The binder covers a patch where β-strands run beside a helix, with exposed hydrophobic side chains bordered by polar residues and loops near the N-terminus. This surface belongs to a bacterial enzyme, the rhamnolipids biosynthesis 3-oxoacyl-[acyl-carrier-protein] reductase.

Target sequence: MRLESAKVALITGGSRGLGLALARALAERGWSLVIDARGAEALEQARRELSARTSLIALPGDVADPEHARALVEAARSLGGIDVLVNNASILGPSPQPGLADYPLEVLERVYRVNVFAPLRLIQLALPALKPGARILNITSDAAVEGYAGWGGYGSSKAALEQLCRVLAAEHPELRVYWVDPGDMNTQMQQEAFPGEDISDRLPPEASVPGLLELVEGEHPSGRYKARELAGVAR

The binder is a 117-residue nanobody, numbered sequentially rather than by an antibody scheme.

Starting sequence: EVQLVESGGGLVQPGGSLRLSCVGSGRTVSDNVMGWYRQAPGQEPEFLARIMSDGVTGYADSVKGRFTISRDLAKSTVYLQMDYLKPEDTAVYYCNAFILKTATLAWGQGTQVTVSS

Predicted complex (target, then binder):
Amino acid sequence: MRLESAKVALITGGSRGLGLALARALAERGWSLVIDARGAEALEQARRELSARTSLIALPGDVADPEHARALVEAARSLGGIDVLVNNASILGPSPQPGLADYPLEVLERVYRVNVFAPLRLIQLALPALKPGARILNITSDAAVEGYAGWGGYGSSKAALEQLCRVLAAEHPELRVYWVDPGDMNTQMQQEAFPGEDISDRLPPEASVPGLLELVEGEHPSGRYKARELAGVAR
Amino acid sequence: EVQLVESGGGLVQPGGSLRLSCVGSGRTVSDNVMGWYRQAPGQEPEFLARIMSDGVTGYADSVKGRFTISRDLAKSTVYLQMDYLKPEDTAVYYCNAFILKTATLAWGQGTQVTVSS
Repeated sequence: MRLESAKVALITGGSRGLGLALARALAERGWSLVIDARGAEALEQARRELSARTSLIALPGDVADPEHARALVEAARSLGGIDVLVNNASILGPSPQPGLADYPLEVLERVYRVNVFAPLRLIQLALPALKPGARILNITSDAAVEGYAGWGGYGSSKAALEQLCRVLAAEHPELRVYWVDPGDMNTQMQQEAFPGEDISDRLPPEASVPGLLELVEGEHPSGRYKARELAGVAR
Repeated sequence: EVQLVESGGGLVQPGGSLRLSCVGSGRTVSDNVMGWYRQAPGQEPEFLARIMSDGVTGYADSVKGRFTISRDLAKSTVYLQMDYLKPEDTAVYYCNAFILKTATLAWGQGTQVTVSS
């Protein structure tokens, strides 16, 4: 009988890409997991794989749905609380990405609901369930800080998320709040950003996981990090 | 409708033992994540232990080594064996279930445990 409490990570967007890569690494390290995704088939595949390694609850749903966000936190509480919250689920918006002058504002509202409001709501709901020493990782992008043409919808949403993280860190010095640029990755979202282009030259999402693990398990202060720079330092 | 009923609470001296029981309706115990929590006045419920539908258990650090969760599927019952009790273990103890099909929680009514000389 195992008597040790496993640490618990709640990861949104855990059925593919960076979220799945991080979930795999944490499962290997004995973490209990709560993951979500909108796509039920990919989520069930992830559930079968990860449940062989660790205790897991996989919930299909939309992070922008308040009832789903509550269910995610309740699932994590049922596993013992939250040691790490990872706000990883996001959407690009339209593909190809429109310029800001032509951006349909109704679509931009949806992008903000998923990329900005949902992470904040999940943080708000999770606060009472955070265990001592918990950290909050918010996956952002260099599009949050660079004015790349064509990235105004996604990029502005990630900039908004980063500013929310800065304010949250200032309001809660007892928390460890990280906003993290994972770098360009060979993922479905990256392909959506470059439709019809060959993106096989990007690193796989696993390349960014060592840096995320440094934030999950290390003692870094709250702040903005680039995952691949951390991996080089942590070795 | 999910129903959970705890029993087994009471007054016990420091160093003593108690076993709590939680009877669940239907397939609640077999199909879901079952847990034990405690709540002292004015505080949020504290997680103690859980047992997954496949039988894998987990414990809070504060009770590891002293508390054991188990279940008897034939009786639709989850147990919490509490050994080496201390005055700080005094609380109302709750059973709950995270219902996997609906992603919702069900709570029992609670049972009082008091540890004092």

However believable they look, all structures and binding effects here are computed, not measured.

At the start, binder Val33, Phe98 and Leu100 gather around target Ile57, while binder Phe47, Arg50 and Met52 meet target Leu79. The framework's Tyr37 hydrogen-bonds to the backbone of target Arg77. Each round mutates the current lead, the best design so far, and is judged against it.

## Round 1: R50P+L105I

R50P+L105I is predicted to diminish binding sharply. In the current lead, CDR2's Arg50 hydrogen-bonds to target Ser32 and lies against Leu79, while CDR3's Leu105 rests on target Glu74. The variant cannot be placed reliably, so its contacts are unknown. Proline lacks arginine's reach and hydrogen-bond donors, and isoleucine branches closer to the backbone than leucine. Either could contribute, and neither is kept.

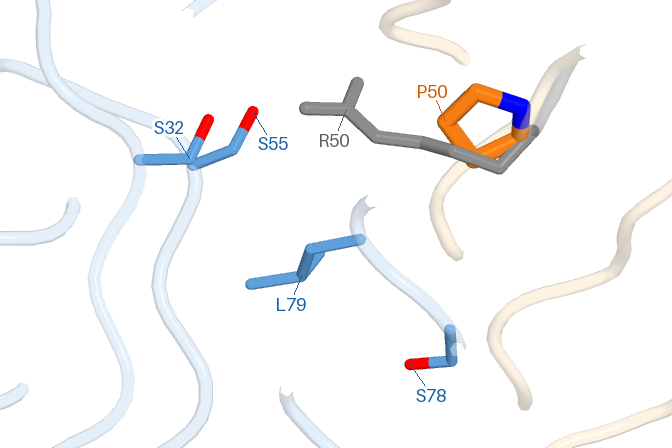
R50P overlaid on the earlier pose, with the old side chain gray, the new one orange, and target Ser32, Ser55, Ser78 and Leu79 blue. Dashes in these pictures mark polar contacts in a single prediction; a bond that most other predictions lack is treated as absent in the text.

## Round 2: L100F+L105H

L100F+L105H comes out ahead in the prediction and becomes the current lead. In CDR3, Phe100 covers target Ile57, as leucine did. His105 retains contact with target Glu74, adds hydrogen bonds to its side chain and backbone, and reaches Ser78. Binder Ala103 also shifts from target Leu59 to Ala71. Histidine's polar ring and phenylalanine's broader face may both help, but their shares cannot be separated.

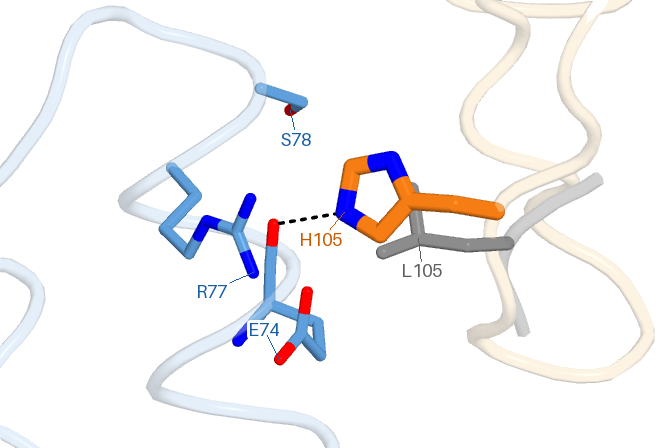
L105H beside target Glu74, Arg77 and Ser78.

## Round 3: F100V

F100V underperforms badly in silico and is dropped. Binder Phe100 sits against target Ile57, whereas the valine variant has no dependable binding position. Since both leucine and phenylalanine make this contact, valine is probably too short to cover the patch, despite being hydrophobic.

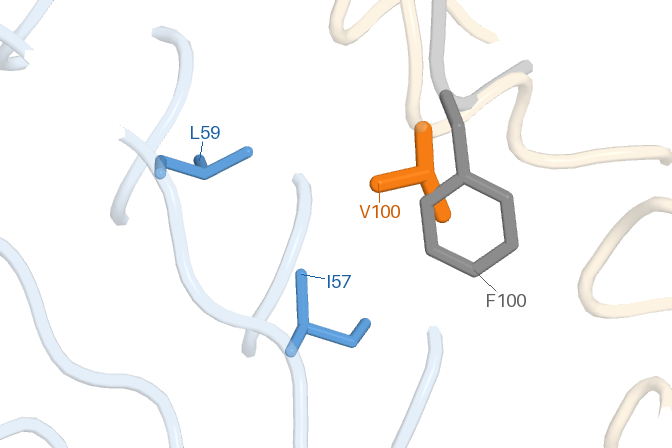
F100V near target Ile57 and Leu59.

## Round 4: F98V

F98V is predicted to destabilize the complex severely, so Phe98 stays. This CDR3 ring spans target Ile57 on the strand and Glu74, Ala75 and Ser78 on the helix. With valine, no convincing arrangement emerges. A small, branched side chain likely leaves a gap in the middle of the interface.

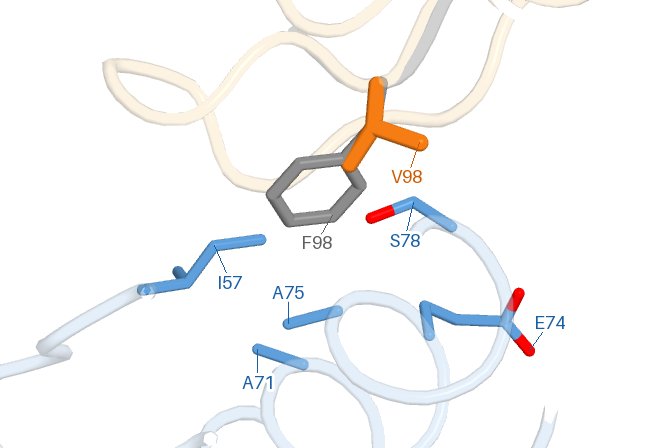
F98V overlaid on the earlier pose, among target Ile57, Ala71, Glu74, Ala75 and Ser78.

## Round 5: R50L+D54E

With R50L+D54E, the design falls far behind in the prediction and is discarded. In the current lead, binder Arg50 hydrogen-bonds to target Ser32 and Ser55 and leans on Leu79, while its CDR2 neighbor Asp54 only grazes target Arg2. The variant's placement is uncertain. Leucine cannot hydrogen-bond to the serines, which makes it the likelier cause, though the longer Glu54 is not cleared.

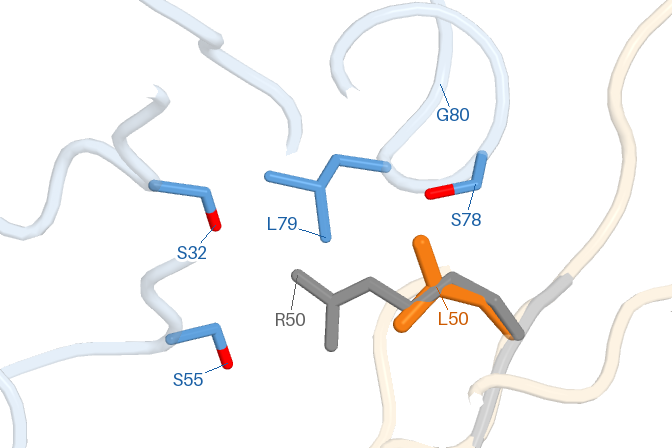
R50L overlaid on the earlier pose, with target Ser32, Ser55, Ser78, Leu79 and Gly80.

## Round 6: T57M+H105K

T57M+H105K is predicted to diminish binding greatly, and the current lead stands. CDR2's Thr57 merely brushes target Glu4, whereas binder His105 hydrogen-bonds to target Glu74. Lysine might seem a natural partner for glutamate, yet no trustworthy complex results. Its flexible chain may fail to reproduce the ring's fit, although the methionine confounds that reading.

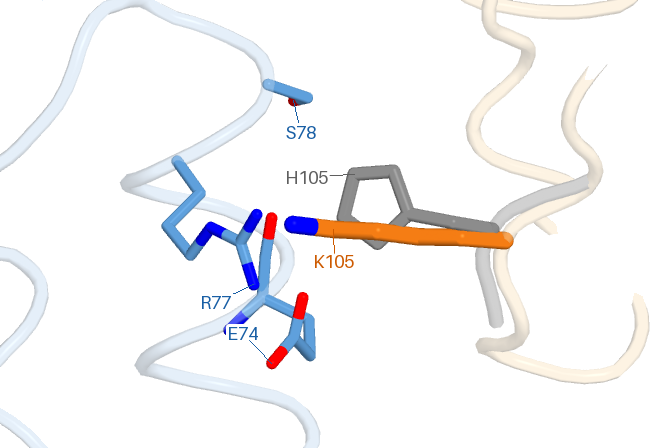
H105K overlaid on the earlier pose, facing target Glu74, Arg77 and Ser78.

## Round 7: V56K

V56K is predicted to boost binding substantially and is carried forward. In CDR2, Val56 touches target Arg2. Lys56 instead lies along target Thr54 and hydrogen-bonds to the backbone of Ser51. Lysine seems to suit this edge because its hydrocarbon stem provides packing while its amino group reaches a backbone carbonyl near the end of a helix.

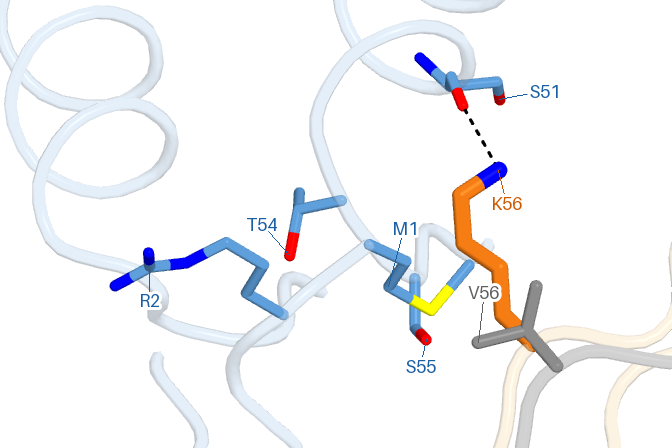
V56K with target Met1, Arg2, Ser51, Thr54 and Ser55.

## Round 8: R50E

R50E underperforms by a wide margin in silico and is set aside. Binder Arg50 engages target Ser32, Ser55 and Leu79, but the glutamate variant finds no reliable position. Glutamate is shorter, oppositely charged and normally unable to donate side-chain hydrogen bonds. This lone mutation shows that the position matters, and missing reach and donors could explain the proline and leucine results too.

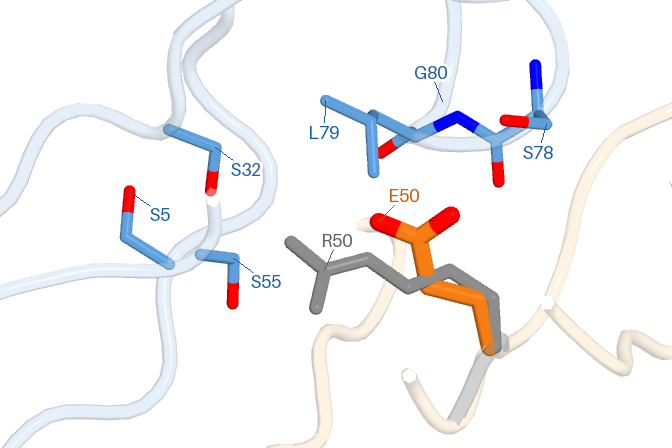
R50E overlaid on the earlier pose, near target Ser5, Ser32, Ser55, Ser78, Leu79 and Gly80.

## Round 9: Y59R+A103R+H105L

Y59R+A103R+H105L is predicted to stabilize the complex, and all three mutations enter the current lead. Where binder Ala103 meets only target Ala71, Arg103 also lies against Leu59 and hydrogen-bonds to His68 and the backbone of Pro60. Binder Leu105 gives up histidine's hydrogen bonds but nestles against target Glu74, Arg77 and Ser78.

In CDR2, Tyr59's packing against target Glu4 gives way to Arg59's faint contact with Glu4 and Ala6. Binder Val33 also picks up target Ile57. The new reach at position 103 is an appealing explanation, but the gain belongs to the combination.

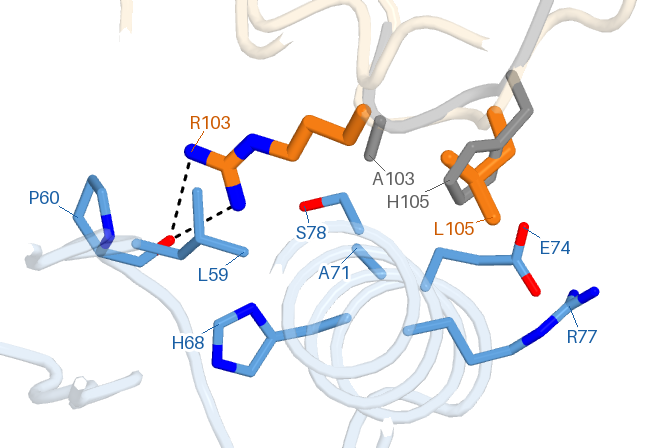
H105L and A103R with target Leu59, Pro60, His68, Ala71, Glu74, Arg77 and Ser78.

## Round 10: R103D

R103D comes out far behind in the prediction, so arginine remains. The modelled nanobody binds differently: in place of Arg103's contacts with target Leu59, Pro60, His68 and Ala71, Asp103 forms salt bridges with target Arg38 and Arg110 and touches Ile91. Aspartate presumably cannot replace arginine's donors at the original site. Attractive contacts in a new pose need not mean a better design.

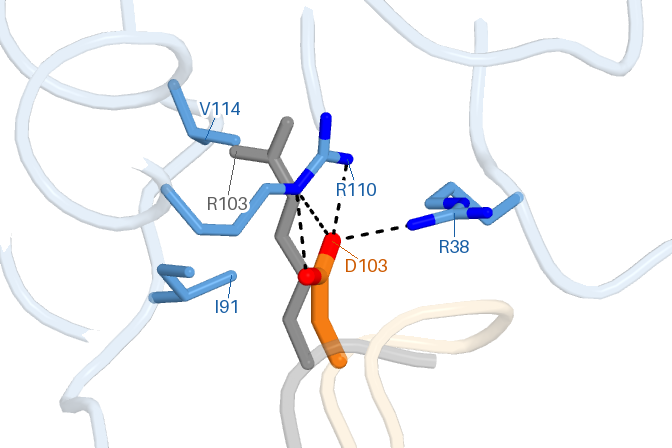
R103D with the old binder overlaid on the new pose, beside target Arg38, Ile91, Arg110 and Val114.

## Round 11: T57M+R59Y

T57M+R59Y finishes about level in the prediction and is not adopted. Binder Thr57 skims target Leu3 and Glu4, and binder Arg59 skims Glu4 and Ala6. Their replacements are similarly peripheral, with Met57 brushing target Glu4 and Tyr59 brushing Ala6. Methionine's apparent harmlessness here points toward H105K as the trouble in round 6.

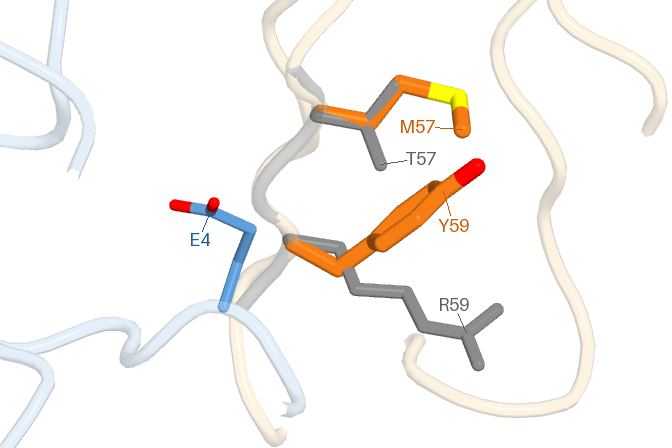
R59Y and T57M near target Glu4.

## Round 12: S53P

Predicted binding is essentially unchanged by S53P, and the current lead is retained. Neither serine nor proline at this CDR2 position makes lasting contact with the target, and the loop apparently accommodates proline's restricted backbone.

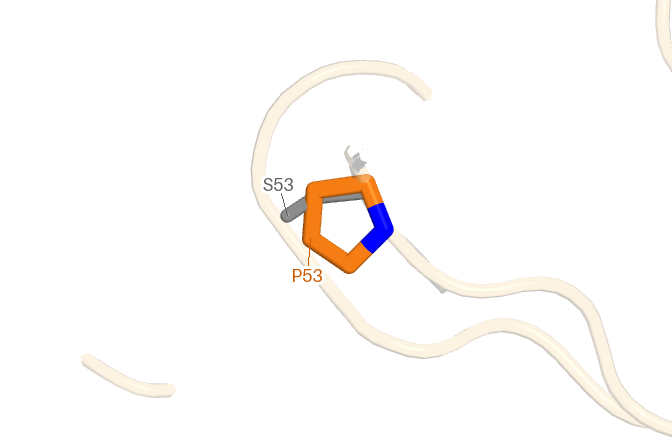
S53P, with no target residue close enough to draw.

## Round 13: G58R+R59Y

G58R+R59Y is predicted to destabilize the complex greatly and is rejected. CDR2's Gly58 lightly touches target Leu3, Glu4 and Ser5. Arg58 presses against target Ala6, while binder position 59 loses its faint contacts. These changes alone do not explain so large a loss. Because R59Y is tolerated in round 11, suspicion falls on arginine, which may crowd a space suited to glycine.

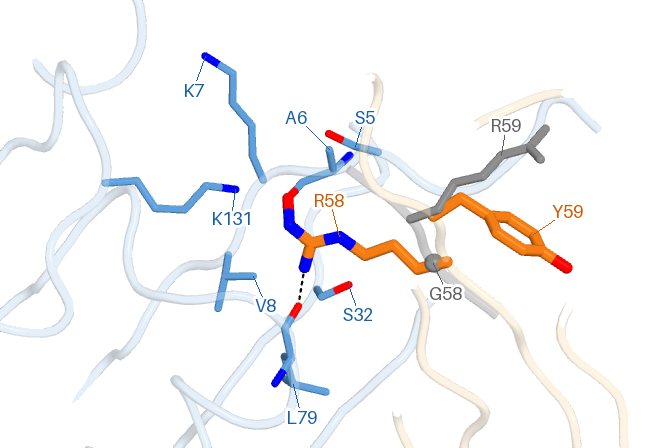
G58R and R59Y with target Ser5, Ala6, Lys7, Val8, Ser32, Leu79 and Lys131.

## Round 14: K56N+T57L+L105D

K56N+T57L+L105D underperforms heavily in silico, and none of it is kept. No credible binding geometry emerges. Asparagine may be too short to copy binder Lys56's bond to target Ser51, and Asp105 would replace leucine's packing with a negative charge beside target Glu74. Binder Thr57 has little contact to lose, but the three effects remain entangled.

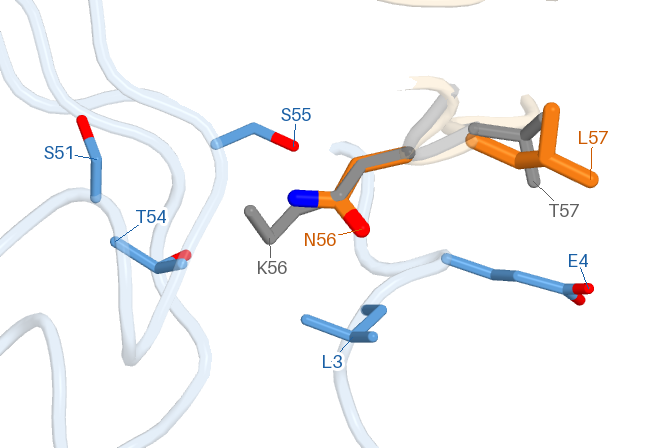
K56N and T57L overlaid on the earlier pose, with target Leu3, Glu4, Ser51, Thr54 and Ser55.

## Round 15: F98Y+L105P

F98Y+L105P comes out behind in the prediction and is not retained. Binder Tyr98 preserves most of phenylalanine's contacts but loses target Leu59. Binder Pro105 keeps target Glu74 while losing Arg77 and Ser78, and binder Val33 slips off target Ile57. The added hydroxyl, proline's backbone constraint, or both may loosen the packing.

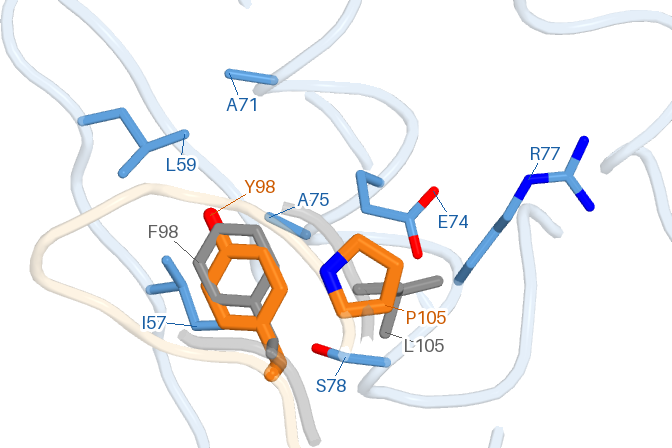
F98Y and L105P with target Ile57, Leu59, Ala71, Glu74, Ala75, Arg77 and Ser78.

## What the target wants

The best design is the one from round 9. It carries V56K+Y59R+L100F+A103R, with position 105 back at leucine, and far outperforms the start in silico, with a confidently modelled interface.

Final sequence: EVQLVESGGGLVQPGGSLRLSCVGSGRTVSDNVMGWYRQAPGQEPEFLARIMSDGKTGRADSVKGRFTISRDLAKSTVYLQMDYLKPEDTAVYYCNAFIFKTRTLAWGQGTQVTVSS

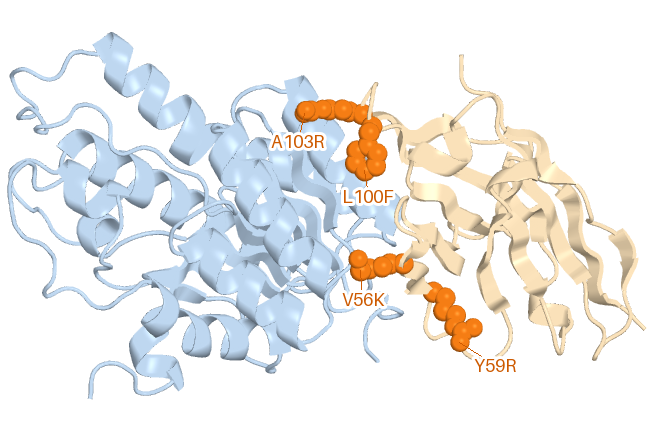
The final complex, with the target pale blue, the binder pale orange, and side chains that differ from the start as orange spheres.

The predictions favor generous hydrophobic cover over target Ile57 and Leu79, supplied by binder Phe98 and Phe100 with Val33, Phe47 and Met52. Around that center, they favor long hydrogen-bond donors on the binder: Arg50 for target Ser32 and Ser55, Lys56 for the Ser51 backbone, and Arg103 for His68 and the Pro60 backbone. Binder Tyr37 holds the backbone of target Arg77, and leucine or histidine at binder position 105 fits the same helix.

Binder positions 53, 57 and 59 appear more forgiving. The predictions argue against shrinking 98 or 100 to valine, replacing Arg50, or making 103 acidic. On the weaker evidence of combined mutations, they also discourage bulk at 58 and a charge or proline at 105.